# Side-chain swaps in a minibinder against fucose isomerase

The target was fucose isomerase from Actinomycetes.

Target sequence: MLKGIPPILSPDLLKVLAEMGHGDEITIADAHYPLSGAGGQIIRADGHRICDLLEAVMKYFPLDRYHEWQYALMEPVAGDTAPDIWQAYGEIIGRHEPAEATLLERFEFYGRASHSHTTIMTSETAQYANIILKKGVIVNSSEVGGN

Starting binder sequence: QNFKSPEEAAEEIVRDFRARGIDVSRDELEEFFAMVIDMMLRRAIAKGESTSDVPAIALEGGVMYLEHKAESGEIESSSEIVAEQRREYEEFLQ

Predicted starting complex, target first:
Amino acid sequence: MLKGIPPILSPDLLKVLAEMGHGDEITIADAHYPLSGAGGQIIRADGHRICDLLEAVMKYFPLDRYHEWQYALMEPVAGDTAPDIWQAYGEIIGRHEPAEATLLERFEFYGRASHSHTTIMTSETAQYANIILKKGVIVNSSEVGGN
Amino acid sequence: QNFKSPEEAAEEIVRDFRARGIDVSRDELEEFFAMVIDMMLRRAIAKGESTSDVPAIALEGGVMYLEHKAESGEIESSSEIVAEQRREYEEFLQ
């Protein structure tokens, strides 16, 4: 256990977050996401919700400001609705930096996620809760447009 | 995984579905993957995005989707999957 590091960030997860390069992607998957298709290294975060992981990850993980979007969500299929948790994602991420979300059609999401550097598997039960984060570079000023 | 064609992706699914005892038609799976590729190509073109990686992404995404359906026990045959995808594809086209 380290001073100032949230305990939810396991040693393996901390290693991954530090090792990922600019433009690498990490998927945080809900409980519905198929393990057989998960990309890259698998880190299990059983018993944790995605918002709790996101709160901790965003303290240290810069997003790719050179890309048109910084995180991706799975577009619901016809007849399904966007989950309430997406608003929480925007609020958590927005406290750290401006970020654009993109919606990927479900097959596009699966295909892209299969190329993730790492996939975090969670017990999140909300439908369509999967999120892909795109890693950026550390900026000495944290304010957008002024820092 | 890096599938080069609908035939290669279908072969992967045929192998997995037969191991699980699911009725499978290779031709229906190839049709499924062709629809997924075409739909994703049309989306990329509409967005003004590159299409060069789309077939590979579509095949990988399609394989993951079908394996998910098989793992959940939601399917009995490839005919069921293809029929559902045809309806969605037709709605996507208009």

Every verdict on binding here came from scoring the interface of a predicted structure, so neither structures nor outcomes were measured.

## Around target F107

The first candidate carried V36I in binder helix 2, where the valine rested against target F107. It scored about level with the starting design, which remained the reference, meaning the best design so far and the parent of the next candidate. Isoleucine met the same ring, so there seemed to be room for an extra carbon but no reward for it.

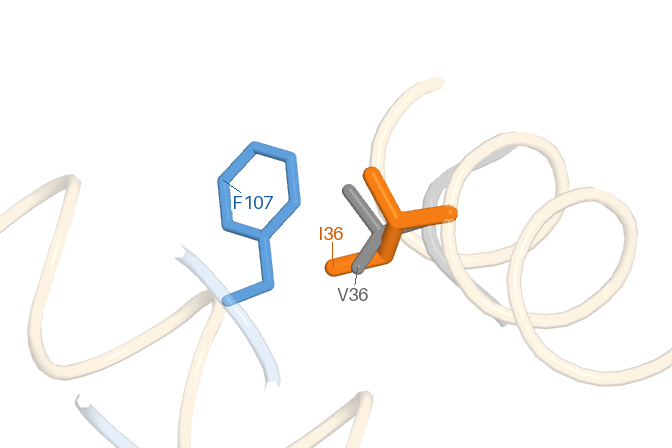
V36I beside target F107, with the old side chain in gray, the new one in orange and the target in blue. Dashes in these pictures mark polar contacts in a single prediction; the text counts only contacts that most of the models share.

I57V+Y65A changed two residues of binder helix 3. I57 had lain against target G111, and Y65 against target R106, F107 and Y110. The pair was inferior by the score, and the model could not place it reliably. Removing a ring that covered so much surface was a plausible cause, although the shorter side chain at 57 may also have mattered.

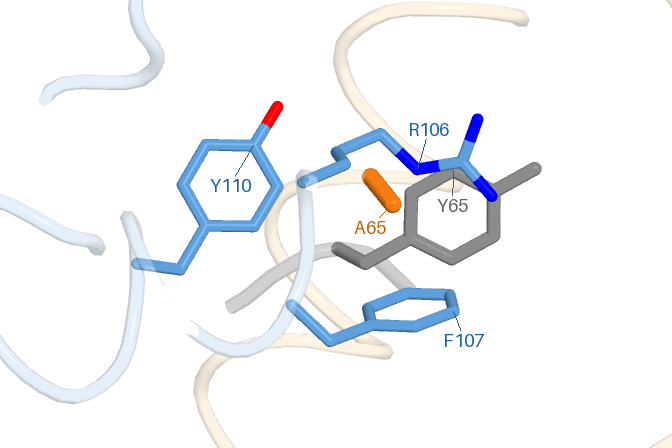
Y65A with target R106, F107 and Y110.

Back in helix 2, F32W enlarged another binder residue that leaned on target F107. By the model, this candidate was about as likely to bind as the reference, and it was not kept. Tryptophan still met F107, while binder M39 lost touch with it. The bigger ring may simply have redistributed the packing.

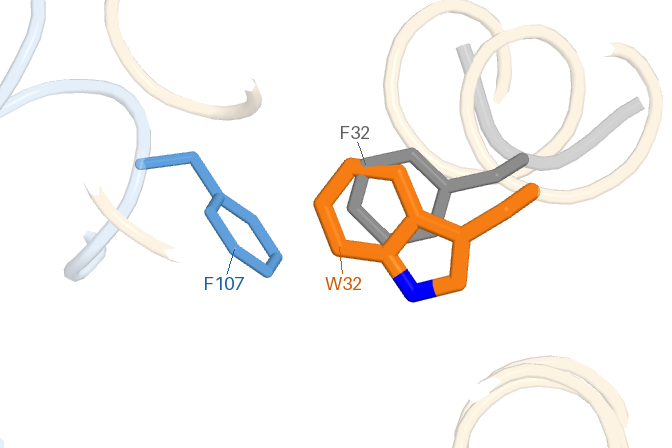
F32W next to target F107.

## Along binder helices 2 and 3

Binder H68, in helix 3, hydrogen-bonded to the backbone of target H32 and sat against target P34. Swapping it alone, as H68W, left the score essentially unchanged and the reference in place. Tryptophan kept the P34 contact without the hydrogen bond, and binder M64 came away from target Y110. A broader ring against the proline perhaps offset those losses.

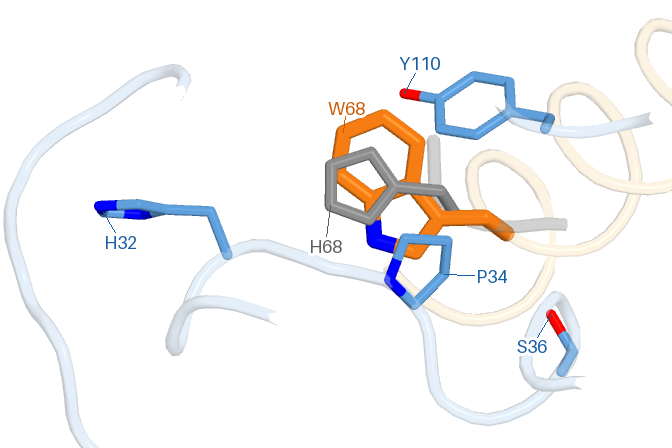
H68W among target H32, P34, S36 and Y110.

Next came E60T+G61W, also in helix 3. Binder E60 had hydrogen-bonded to target S114 and H115 and rested on the latter, while G61 only grazed target F107, Y110 and G111. The candidate scored below the reference and gave no trustworthy complex. Glycine lets a helix approach another surface closely, so tryptophan probably crowded the interface, though the two swaps were not separated.

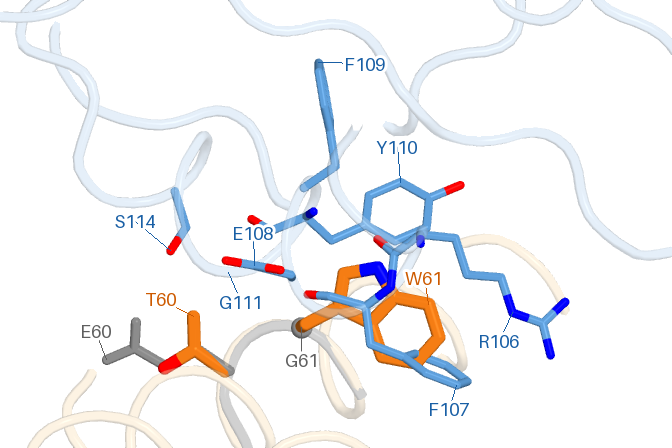
E60T+G61W laid onto the reference pose, with target R106, F107, E108, F109, Y110, G111 and S114.

R43H+E60I replaced the same glutamate together with binder R43 of helix 2, which formed a salt bridge with target E75 and lay along target E105. The model judged it less likely to bind. Its placement was too uncertain for contacts to be read. Histidine is shorter than arginine and mostly neutral, so it may have suited those acidic neighbours poorly, and a branched isoleucine at 60 could have added a cost of its own.

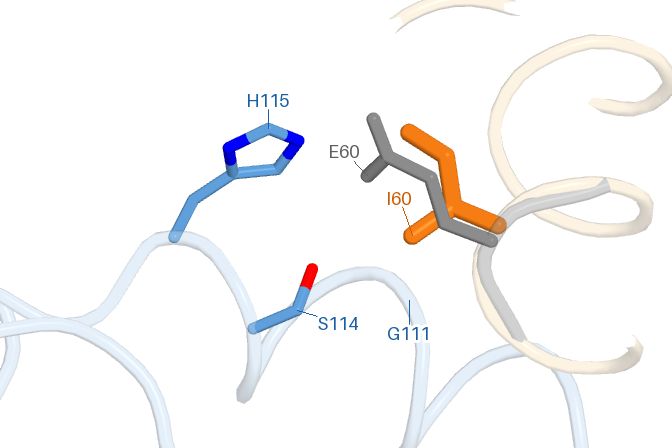
E60I facing target G111, S114 and H115.

In R43Y+H68Y, tyrosines took over from the binder arginine beside target E75 and E105 and the binder histidine beside target H32 and P34. The result was inferior by the score, with no dependable binding geometry. Since position 68 had tolerated tryptophan, suspicion fell more on the loss of arginine, but tyrosine at 68 was never tested alone.

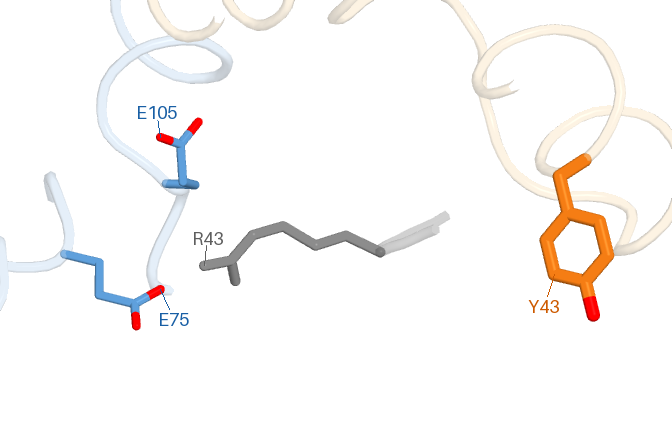
R43Y overlaid on the reference pose near target E75 and E105.

K47H+G61M altered two binder residues with only glancing contacts: K47 in helix 2 near target L103, and G61 near target F107, Y110 and G111. It scored below the reference, and no clear docking emerged. Methionine is flexible, yet it may still have needed more room than the glycine site offered. The share owed to K47H was unknown.

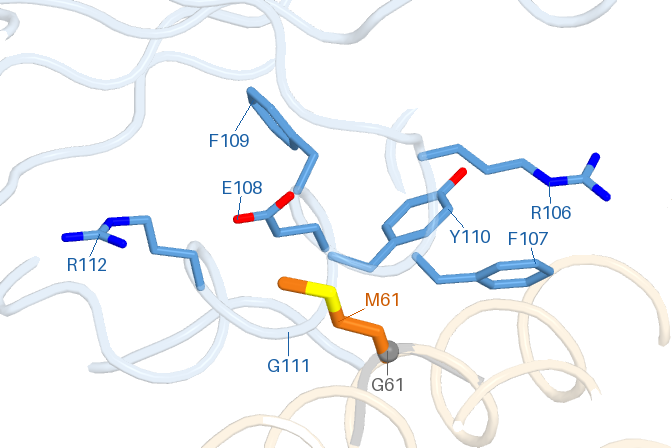
G61M placed on the reference pose against target residues R106 through R112.

R43V changed only the binder arginine that reached target E75 and E105. This candidate was less likely to bind, by the model, which could not settle on a complex. Here the cost belonged to position 43 alone. Valine, histidine and tyrosine all lack arginine's long, flexible, positively charged arm, so one explanation fitted all three: this acidic patch probably favored such a side chain.

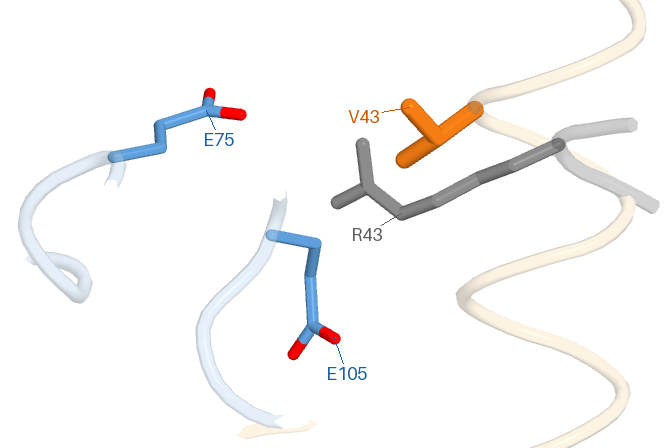
R43V with target E75 and E105.

V36M+G61F approached target F107 from two binder helices. V36 had pressed on that ring, and G61 had skimmed it along with target Y110 and G111. The score fell below that of the reference, still the starting design, and the bound arrangement was uncertain. Crowding at 61 was again the likeliest reading, although tolerance of isoleucine at 36 did not guarantee tolerance of methionine.

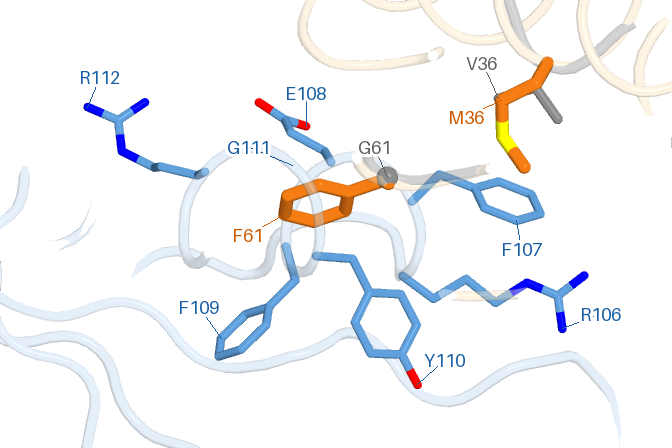
V36M+G61F superimposed on the reference pose, with target residues R106 through R112.

## Target S36 and the helix from R106 to H115

E60A+E67R made two swaps in binder helix 3. E60 had held its hydrogen bonds to target S114 and H115, whereas E67 had scarcely reached target S36. The candidate scored far above the reference and replaced it, so both swaps were carried forward.

R67 lay against S36 and hydrogen-bonded to its backbone, while A60 only brushed target G111, S114 and H115. Binder N2 picked up a hydrogen bond to H115, binder M39 left target F107, and the salt bridge from binder R43 to target E75 disappeared. Arginine's reach may have helped, as may alanine's preference for helices or the removal of a charge that was costly to bury. Neither swap could be credited alone. Evidently the E60 hydrogen bonds and that particular salt bridge were dispensable in this setting.

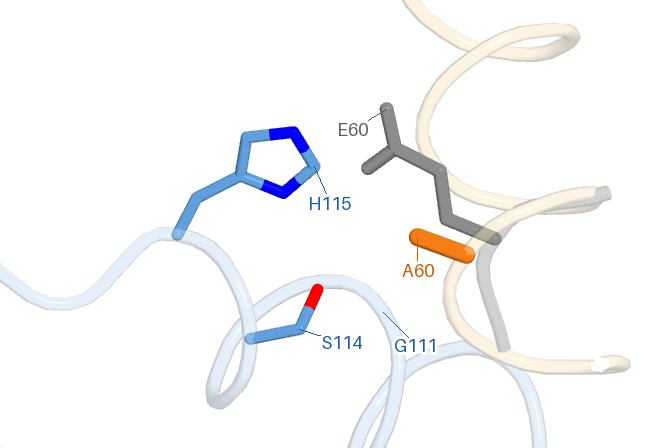
E60A beside target G111, S114 and H115.

On this new background, G61Y replaced just the binder glycine that lay at the edge of contact with target F107, Y110 and G111. It was far inferior by the score and could not be docked with confidence. This isolated position 61 and supported the crowding explanation for tryptophan, methionine and phenylalanine. A residue with few contacts may mark a place where nothing larger fits.

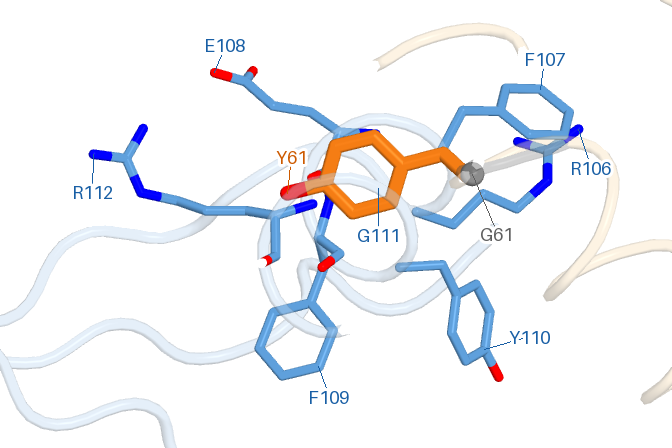
G61Y set onto the reference pose, facing target residues R106 through R112.

I57V+E88K shortened the binder isoleucine over target G111 and reversed the charge of binder E88, in helix 4, which had a salt bridge with target R106. By the model, binding became far less likely. V57 still touched G111 and also met target E108, but K88 put a positive charge beside R106. Binder Q85 lost its hydrogen bond to R106 and binder M64 its contact with target S114, although the R43 bridge to target E75 returned. Repulsion seemed the natural explanation, but both candidates containing I57V had scored lower, so that swap was not cleared.

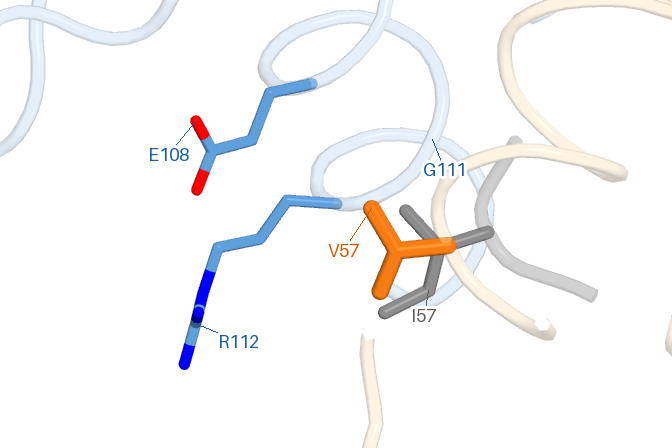
I57V with target E108, G111 and R112.

## The target loop around H32

R67H+H68N changed neighbours in binder helix 3. R67 had lain on target S36 and bonded to its backbone, while H68 had bonded to the backbone of target H32 and nestled against H32, P34 and Y110. The pair scored below the reference. H67 hardly reached S36, and N68 retained only P34. The shorter side chains probably covered the loop less well, and regaining the bridge between binder R43 and target E75 did not compensate.

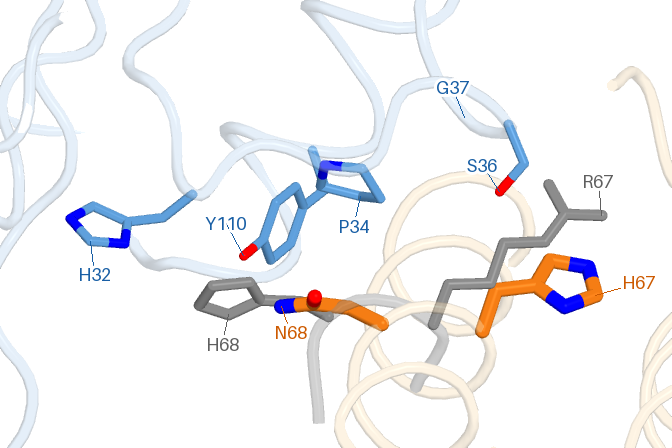
R67H+H68N with target H32, P34, S36, G37 and Y110.

One helical turn along, E71N replaced a binder glutamate that rested on target P34 in the reference. This candidate was far superior by the score and became the reference. N71 lay against target H32 and hydrogen-bonded with it, involving the backbones of both residues. Binder R67 gained contact with P34, and binder H68 added a hydrogen bond to target D30 and packing against target Y33. Binder N2 and M64 lost their links to target H115 and S114, respectively. A short, neutral amide apparently let the helix settle more snugly against the loop.

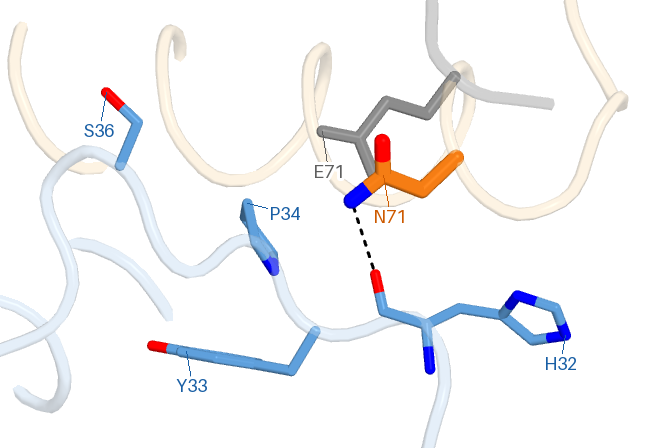
E71N among target H32, Y33, P34 and S36.

S72L swapped the adjacent binder serine, which already touched target H32. The model rated it more likely to bind, and it was kept. Leucine met the same histidine, while binder N71 lost the hydrogen bond made by its own backbone. The contacts alone did not explain the gain, though leucine offers more nonpolar surface and favors a helix more than serine does.

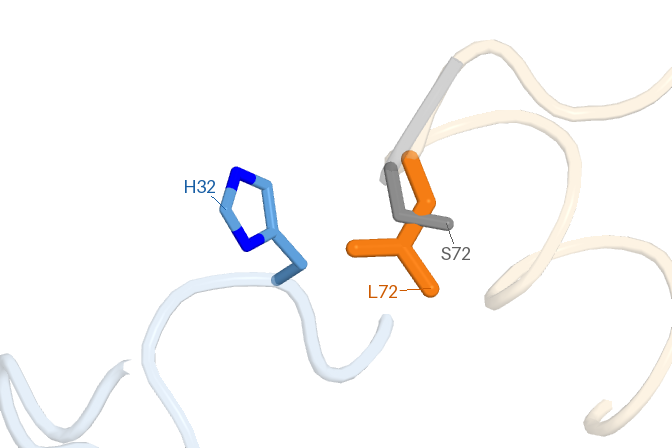
S72L against target H32.

## The interface as a whole

The best design was E60A+E67R+E71N+S72L, which scored far above the start and had a confidently predicted interface.

Final binder sequence: QNFKSPEEAAEEIVRDFRARGIDVSRDELEEFFAMVIDMMLRRAIAKGESTSDVPAIALAGGVMYLRHKANLGEIESSSEIVAEQRREYEEFLQ

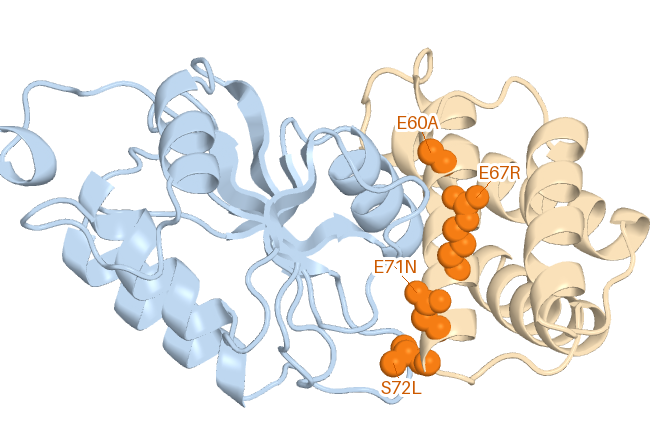
The final complex, with the target in pale blue, the binder in pale orange and the side chains that differ from the start as orange spheres.

The predictions favored a nonpolar surface over the target helix bearing F107. Binder F32, V36, M40 and Y65 surrounded that ring, I57 covered target G111, and M64 spanned target Y110 and the nearby loop. Somewhat larger side chains at 32 and 36 brought no benefit. Around this core, the favored designs kept complementary charges, with binder R43 beside target E105 and binder E88, supported by Q85, paired with target R106.

At the target loop from D30 to G37, the model preferred a long hydrogen-bond donor at binder 67 (arginine), a ring at 68 (histidine, with tryptophan tolerated in the starting design), a small neutral amide at 71 and leucine at 72. Alanine sufficed at 60 when paired with R67.

The predictions argued most clearly against bulk at binder G61 and against giving up R43. On the weaker evidence of paired swaps, they also disfavored stripping the ring from Y65, trimming I57, shortening 67 and 68 together, and placing a positive charge at 88 beside target R106.